# Recognition of a DsbA-like protein by a minibinder

The target was a DSBA-like thioredoxin domain-containing protein from Cytophagales, and the starting design was a minibinder of 91 residues.

Target sequence: MKKPQVMYILDPLCGWCYGFSPVIKQLKDEYSQVFDFRAYLGGMVLGDRAGTINEKFTFLKEGALERVEQATGVNFGDAFKTEMLDKGDYVINSEPPSIALTILREANPDQHIEIAHDVQNALYQNGKNLNDPKTFLPLADKYGVARDEFTQKFADEAYRKQTFAEFQMVHELGIKGYPSVVVIVGEQGYLIGRGYQPYGQISETLKKIKEDKLP

Starting design: MAREPLRLYLLPTDDPENTIFFAIVPADDPDIVKRLNKFLKRLLKKFPEGVRVKIHLVDGEIIAVITVKNKGGLAKRVEKMIKKQNKKEDQ

The predicted pose of the binder on its target:
């Protein structure tokens, strides 16, 4: 029997995904013996949609982050707030951090959730610039990718093309919102997460699928 | 040693125009890739209109996305063919 899978669909710049990260991590910790967990990237902010907070994402200054904090219990760090949000010149662009995730996941197929969390923290906790490949070098160390290798792959068109193919695949599945959670088991995909859900809610749904669909 | 079964999944979505099915297989298992390709060829031959297949290589997996128009019972007929393939894989 094919081992069932949890597909976690996210974007590294989605604030609700940042707030969801402890939930999906806890879900993996509890269920990884039953389900394989993999992450897939949707490309939320690409091309001409990218821009600075002040030009295109002023809603981030207008209570959106506080709503995430209140709903999830996860706080945006002071470094992010003072250095990027308040100044407003930080460029929101999903492509660079998504390419970084592609590289870091390649040799680490069982750590998709952890790697995504670390990239989200670099920005939202620690105020590091995700458009700068140097930001990811400590993560390359952590995940066993030589720093020179990471830097070369980050500039390599092949990794960019692979990343954009993943965006296209997520789009072809019809998944438009983040975070999303799809469980595949038997002959069905179950879209069990549409946006943020607390652990108690999503874990109960996954438990029911396990009980109903697995021997 | 038992082979890994090919599985085709129905993914319910909010799209009123299409029904989505998909498969995920390891790219480095030539037997399951061959079985997937054989099924997809039969599918497109049997349903030459209203069915689109796109194949993606994502992080060592081949992901085939099958998009079926919601017209004239086409999605139910495709689902029936998919269920037969899944049952065959359960031997």
């Amino acid at each position: 029997m094919k081992k069932p899978q949890v597909m976690y669909i996210l974007d590294p710049l989605c604030g609700w995904c940042y707030g969801f990260s402890p939930v999906i991590k806890q879900l993996k910790d509890e269920y990884s013996q039953v389900f394989d967990f993999r992450a897939y990237l949707g490309g939320m902010v690409l091309g001409d949609r990218a821009g600075t907070i002040n030009e295109k994402f002023t809603f981030l200054k207008e209570g959106a982050l506080e709503r995430v904090e209140q709903a999830t219990g996860v706080n945006f760090g002071d470094a992010f707030k003072t250095e990027m949000l308040d100044k407003g010149d930080y460029v929101i662009n999903s492509e660079p951090p998504s390419i970084a995730l592609t590289i870091l996941r390649e040799a680490n197929p069982d750590q998709h959730i952890e790697i995504a969390h670390d990239v989200q923290n670099a920005l939202y906790q620690n105020g590091k610039n995700l458009n700068d490949p140097k930001t990811f070098l400590p993560l390359a160390d952590k995940y066993g990718v030589a720093r020179d290798e990471f830097t070369q792959k980050f500039a390599d068109e092949a990794y960019r093309k692979q990343t954009f193919a993943e965006f296209q695949m997520v789009h072809e599945l019809g998944i438009k919102g983040y975070p999303s959670v799809v469980v595949i088991v038997g002959e069905q995909g179950y879209l069990i997460g549409r946006g943020y859900q607390p652990y108690g809610q999503i874990s109960e749904t996954l438990k029911k699928i396990k009980e109903d669909k697995l021997p | 040693m038992a082979r890994e079964p090919l599985r085709l999944y129905l993914l319910p979505t909010d799209d009123p125009e299409n029904t989505i099915f998909f498969a995920i297989v390891p790219a480095d298992d030539p037997d399951i890739v061959k079985r997937l390709n054989k099924f997809l060829k039969r599918l497109l031959k049997k349903f030459p209109e209203g069915v689109r297949v796109k194949i993606h290589l994502v992080d060592g997996e081949i992901i085939a996305v099958i998009t079926v128009k919601n017209k004239g019972g086409l999605a139910k007929r495709v689902e029936k063919m998919i269920k037969k393939q899944n049952k065959k894989e359960d031997q």

All structures and effects on binding described here were a model's predictions, presumably reasonable but never measured.

The binder lay with its β-sheet against the target. On its first strand, L10 formed backbone hydrogen bonds with target E187 and G189, while Y9 rested against target I184 and the turn beyond it. Binder L11, I20, F22 and V65 gathered around target L173. Along the same target helix, binder H56, V58 and I63 covered M169, and binder R52 and K54 formed salt bridges with E172. At the turn between the binder's third and fourth strands, D59 and E61 paired with target R38.

Each variant was made from the incumbent, the best design up to that point, and compared with it.

## Y9D/D59N

Given Y9D/D59N, the model expected greatly diminished binding. Aspartate at position 9 hydrogen-bonded to the backbone of target E187 and Q188, but lacked the tyrosine's packing against I184 and G186. Asparagine at 59 reached the backbone of target A39 while giving up the salt bridges to R38 and R105. Either the missing ring or the missing charge could have been responsible. The starting design remained the incumbent.

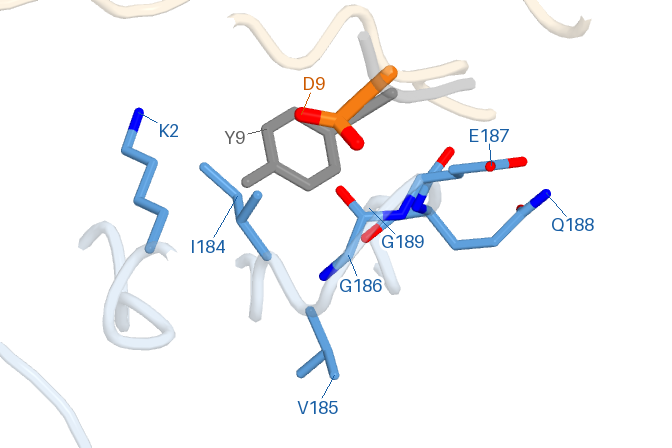
Y9D beside target I184, G186, E187 and Q188, with the old side chain in gray, the new one in orange and target residues in blue. These views use one predicted model apiece and draw its polar contacts as dashes; the text goes by what most predictions agree on, which may be fewer bonds.

## H56K/E61W

The predicted affinity of H56K/E61W trailed the incumbent's by a wide margin. Binder H56 had lain against target Q168 and M169, and binder E61 had engaged target R38 and Y40. The model could not place the variant reliably, so there were no new contacts to interpret. Neither edit was kept.

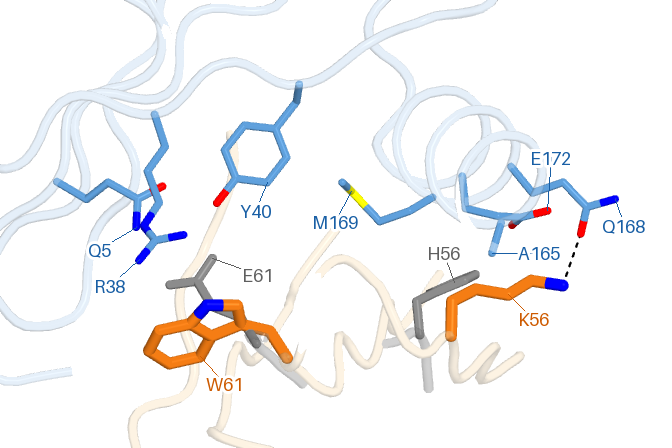
H56K/E61W, shown with target R38, Y40, Q168 and M169.

## T13I

T13I yielded a binder computed to be about equivalent to the incumbent. Threonine in this binder loop had only grazed target L173, and isoleucine did no more than brush L173 and G174. The extra hydrocarbon apparently found little to cover, and the edit was set aside.

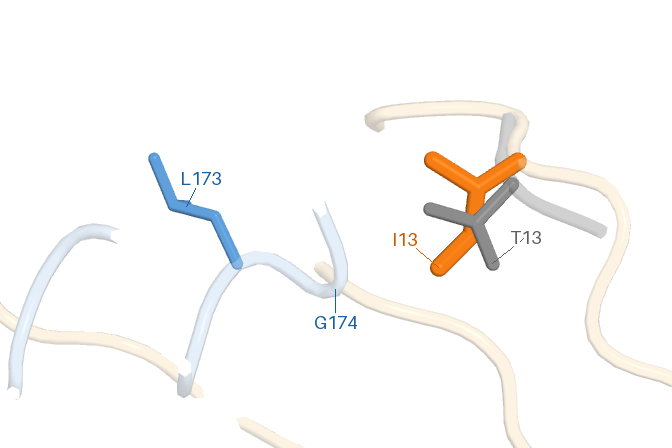
T13I near target L173 and G174.

## H56F

Per the model, binding strength moved upward after H56F. On the binder's third strand, phenylalanine retained the histidine's contacts with target Q168 and M169 and extended them to E172, which also gained a hydrogen bond from binder T67. A larger, less polar ring probably made a better cover for the methionine and the aliphatic stems of its neighbors. This variant became the incumbent.

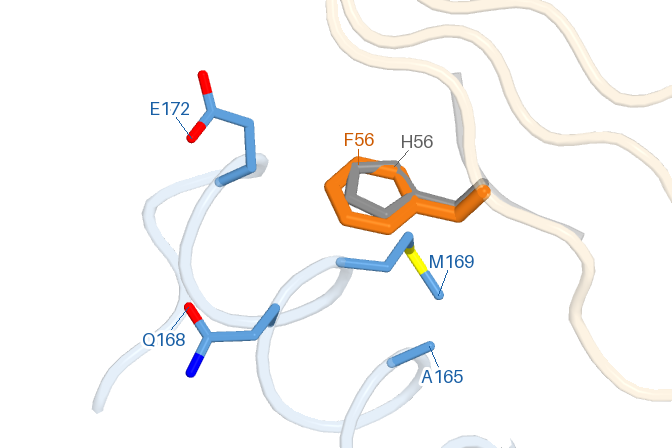
H56F against target A165, Q168, M169 and E172.

## T67F

Judged against the incumbent, the T67F variant's predicted hold on the target was looser. On the fourth strand, a hydrogen bond to target E172 gave way to simple packing, and that glutamate also lost its salt bridge with binder R52 and its contact with binder V65. The bulky ring may have crowded a charged site while offering it no polar partner. Threonine stayed.

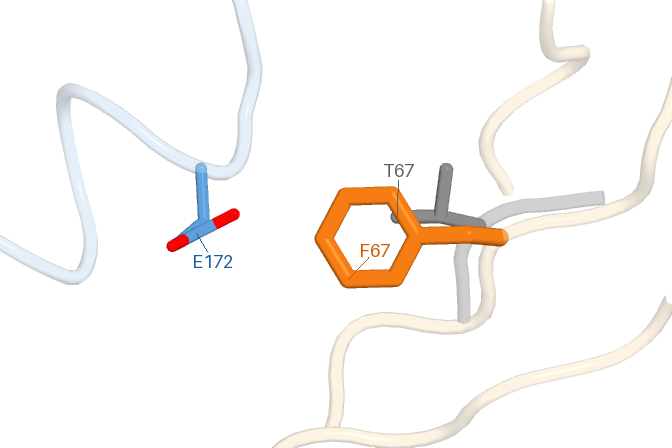
T67F beside target E172.

## K54R/V65F

The K54R/V65F change severely hurt modelled binding and was discarded. Arginine preserved the salt bridge to target E172, though not the lysine's packing. Phenylalanine, on the fourth strand, added target M169 to the valine's contacts with E172 and L173. Elsewhere, binder P12 settled against target G189 and Y190, but binder L11 parted from target V182 and G189, and binder I20 from target L173. The pattern suggested that added bulk had unseated the hydrophobic center of the interface.

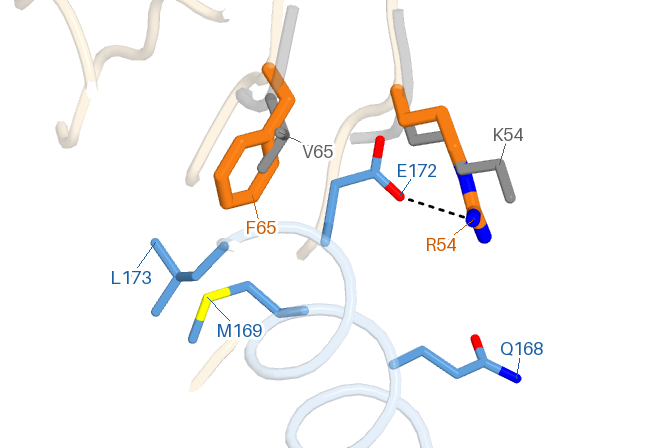
K54R/V65F with target Q168, M169, E172 and L173.

## A27E/K83R

Given A27E/K83R, the model expected essentially unaltered binding. Loop position 27 had no lasting contact with the target in either form. In the binder's second helix, arginine made a salt bridge with target E187, which lysine had scarcely reached. Ion pairs at a rim compete with water, which might explain the lack of benefit. The incumbent stood.

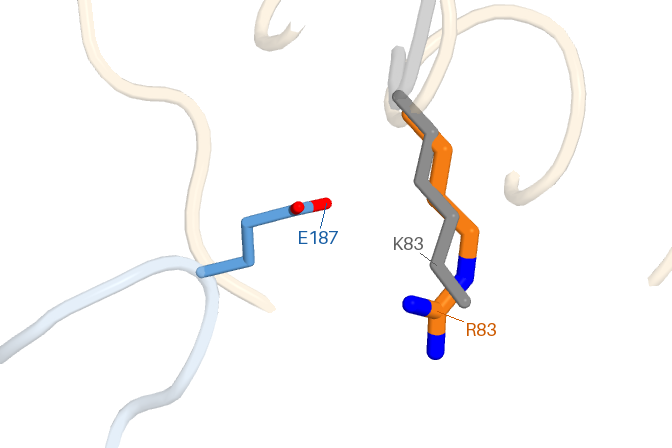
K83R beside target E187.

## L57F

The computed affinity conferred by L57F roughly equalled that of the incumbent. Side chains alternate between the faces of a strand, and while binder F56 and V58 pressed on the target, residue 57 merely skimmed target Q162 before and after the edit. Leucine was retained.

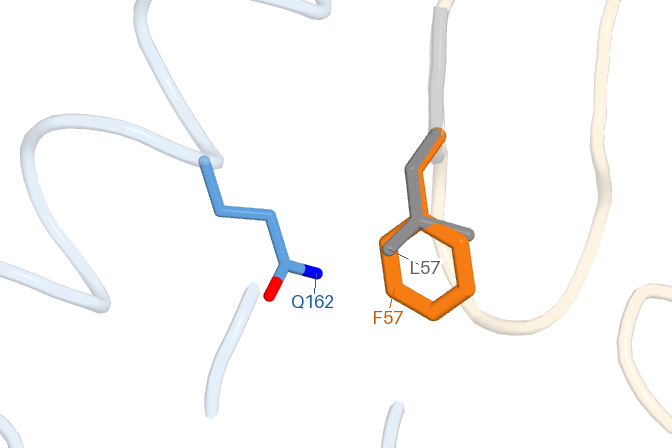
L57F near target Q162.

## P12R/T13I

P12R/T13I, applied to the incumbent, yielded a binder predicted to be tighter. Proline at the end of the first strand had hardly met target G189. Arginine formed a backbone-to-backbone hydrogen bond with it, hydrogen-bonded to target Q188 and lay against Y190, while binder I13 now packed against target L191. Binder F22 gained target G189, although both it and binder I24 left target M7, and binder D14 lost its salt bridge to target R194.

Proline has no amide hydrogen to donate, so replacing it plausibly let the strand pairing run further. Since T13I alone had made little difference earlier, the gain probably required P12R, either by itself or together with the isoleucine. Both edits joined H56F in the new incumbent.

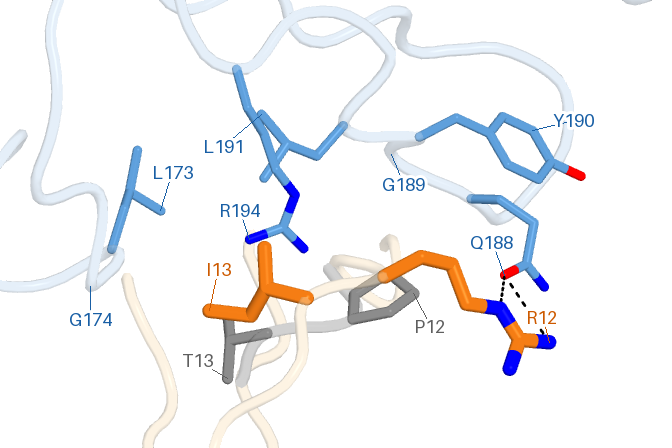
P12R/T13I along target Q188, G189, Y190 and L191.

## L11F/F56Y

Per the model, binding after L11F/F56Y moved neither up nor down appreciably. Phenylalanine at 11 kept the leucine's contacts with target L173, V182 and G189 and added I175 and L191. Tyrosine at 56 added target A165. The wider contact did not explain the flat result, and opposing effects could not be excluded. Neither edit was carried forward.

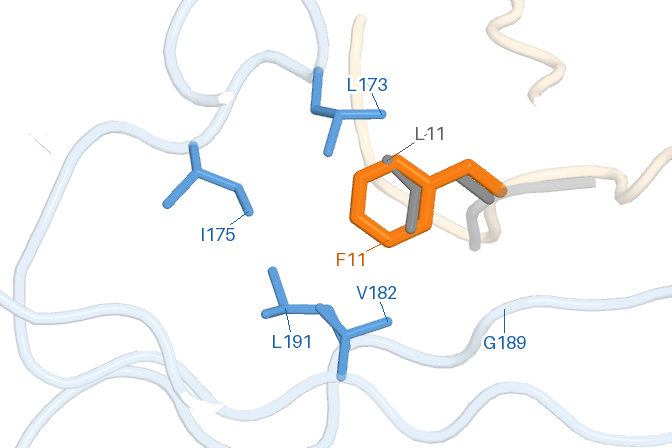
L11F among target L173, I175, V182, G189 and L191.

## V58I

Set against the incumbent, the V58I variant's modelled hold was neither firmer nor looser. Isoleucine, at the end of the third strand, stayed on target E166 and M169 but lost Y40, while binder D59 gained a hydrogen bond to target Q162. Either β-branched side chain seemed to serve, and valine remained.

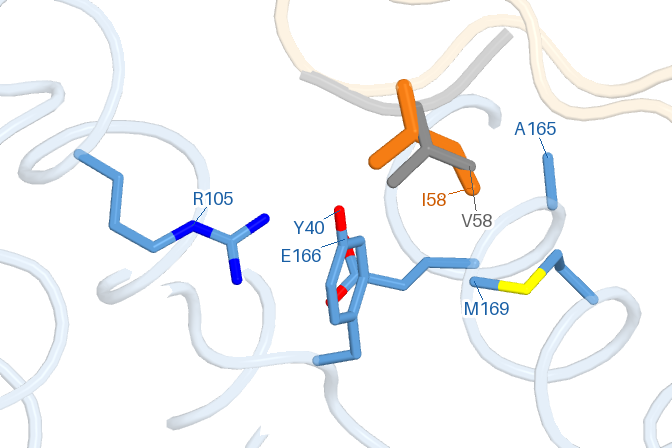
V58I with target Y40, E166 and M169.

## L10F/K54R

The L10F/K54R change was about neutral for predicted binding and was not adopted. Residue 10 held target E187 and G189 through its backbone, which phenylalanine supplied just as leucine had. Arginine at 54 maintained the packing and salt bridge with target E172 and added a hydrogen bond to Q168. Its acceptance here pointed toward V65F as the likelier cause of the K54R/V65F loss, although the backgrounds differed.

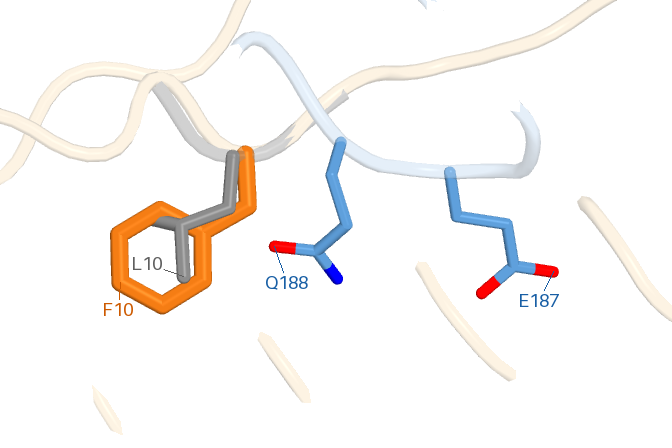
L10F beside target E187 and Q188.

## K54Y/V65M

With K54Y/V65M, the model expected much weaker binding. Tyrosine still touched target E172 but could not pair with its charge, and methionine met target E172 and L173 as valine had. Binder R52 and T67 also lost their polar links to E172, and binder F22 drew away from L173. The glutamate's loss of partners, crowding by a longer residue at 65, or both could have accounted for the drop. The pair was rejected.

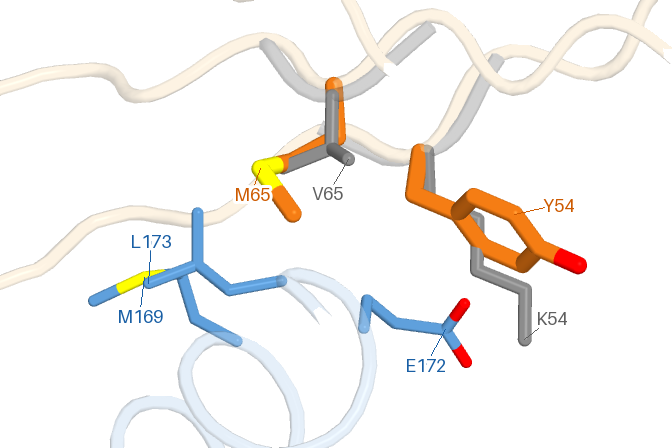
K54Y/V65M against target M169, E172 and L173.

## D14T

The affinity predicted for D14T about matched the incumbent's. This loop aspartate had been left with only a glancing contact to target R194 after P12R/T13I, and threonine made no persistent contact at all. There was apparently little to lose, and the incumbent was unchanged.

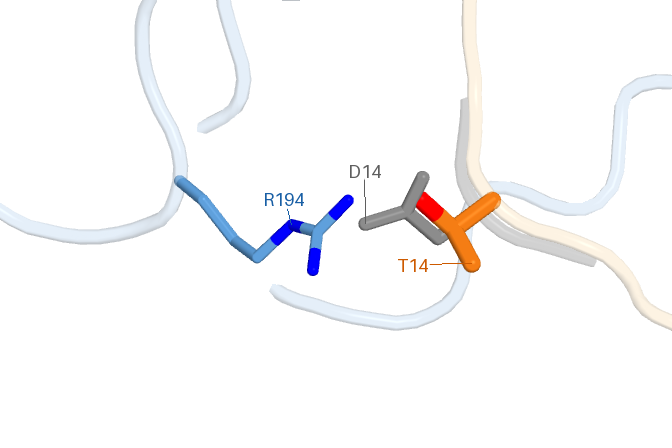
D14T near target R194.

## K83R

K83R, applied alone, gave a binder modelled as comparable to the incumbent. This time arginine, like lysine, only brushed target E187. The salt bridge seen in A27E/K83R did not recur, consistent with a marginal interaction, and lysine was kept.

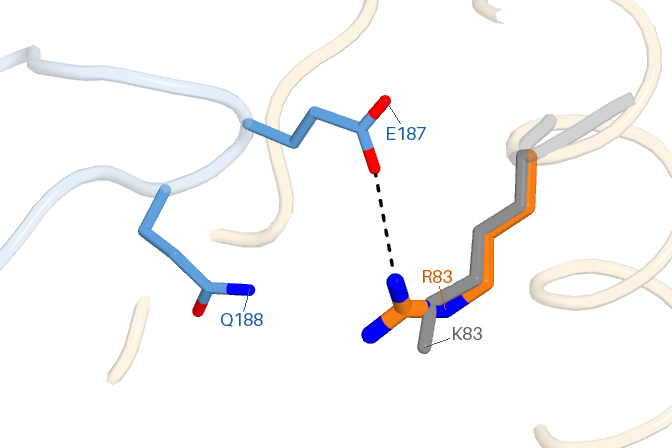
K83R near target E187 and Q188.

## E4I/E61D

According to the model, binding stayed roughly level after E4I/E61D. Isoleucine in the binder's N-terminal loop gave up an already faint contact with target K2. The shorter acid at 61 lost the hydrogen bond to target Y40 but still paired with R38, suggesting that this hydrogen bond was dispensable. Neither edit was taken up.

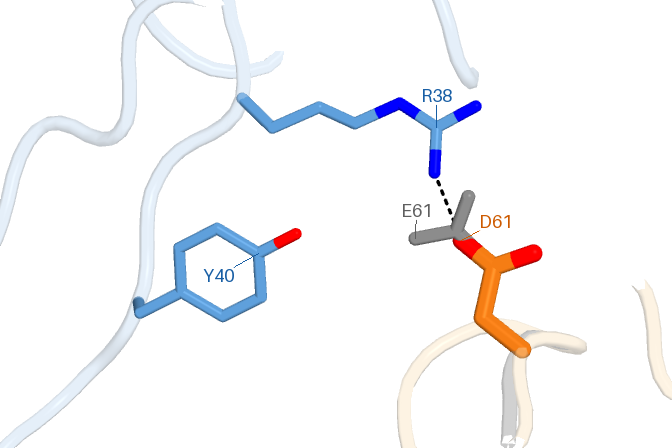
E61D with target R38 and Y40.

## R52Q

Compared with the incumbent's, the R52Q variant's predicted hold was about as firm, and the edit was not kept. On the third strand, the salt bridge to target E172 dwindled to a slight touch, and the hydrogen bond from binder T67 disappeared as well. Binder K54 presumably sufficed as a counter-charge. By inference, losing these same links had not been enough to explain the results for T67F or K54Y/V65M.

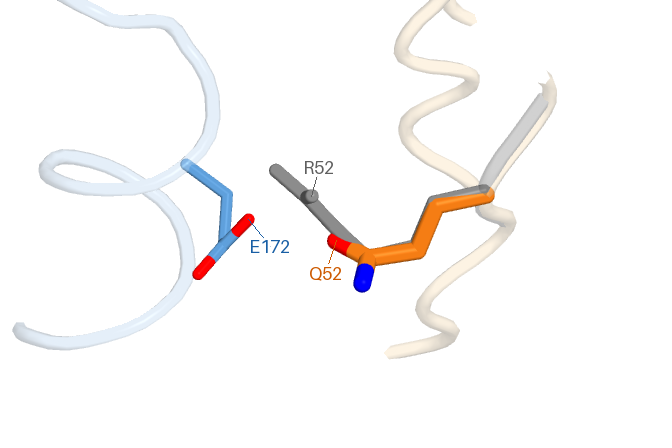
R52Q beside target E172.

## The final design

The best design overall was P12R/T13I/H56F. It was predicted to bind far better than the starting design, and its interface was modelled with confidence.

Final sequence: MAREPLRLYLLRIDDPENTIFFAIVPADDPDIVKRLNKFLKRLLKKFPEGVRVKIFLVDGEIIAVITVKNKGGLAKRVEKMIKKQNKKEDQ

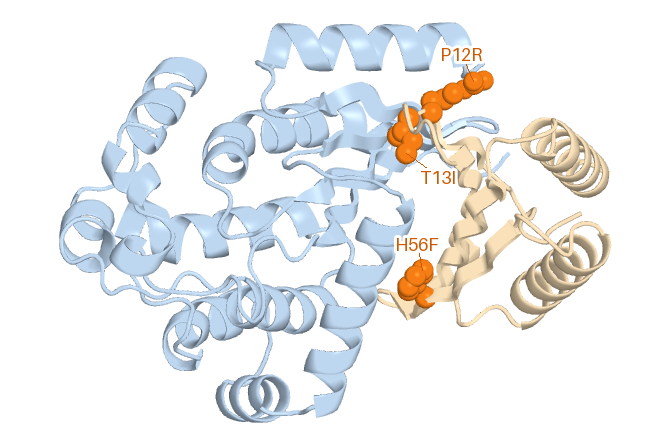
The whole final complex, with the target in pale blue, the binder in pale orange and the side chains changed by P12R/T13I/H56F as orange spheres.

## What this target wants from a binder

The predictions favored a binder strand paired with the target backbone at E187 and G189, through position 10 and a non-proline residue at 12. Arginine at 12 served well in combination with isoleucine at 13, which reached target L191. Over the target helix, they favored a largely nonpolar aromatic ring at binder position 56 against M169, and hydrophobic side chains at 11, 20, 22 and 65 around L173. The favored designs also kept a positive residue at 54 opposite target E172, acids at 59 and 61 opposite target R38, and tyrosine at 9.

The predictions disfavored phenylalanine in place of the small, polar binder T67. They also went strongly against variants that enlarged binder V65, removed the charge at 54, 59 or 61, or put a charge in place of the ring at 9 or 56. Those edits all came in pairs, so their individual costs remained uncertain. Substitutions at peripheral binder positions 4, 14, 27, 57 and 83 offered no evident gain in predicted binding.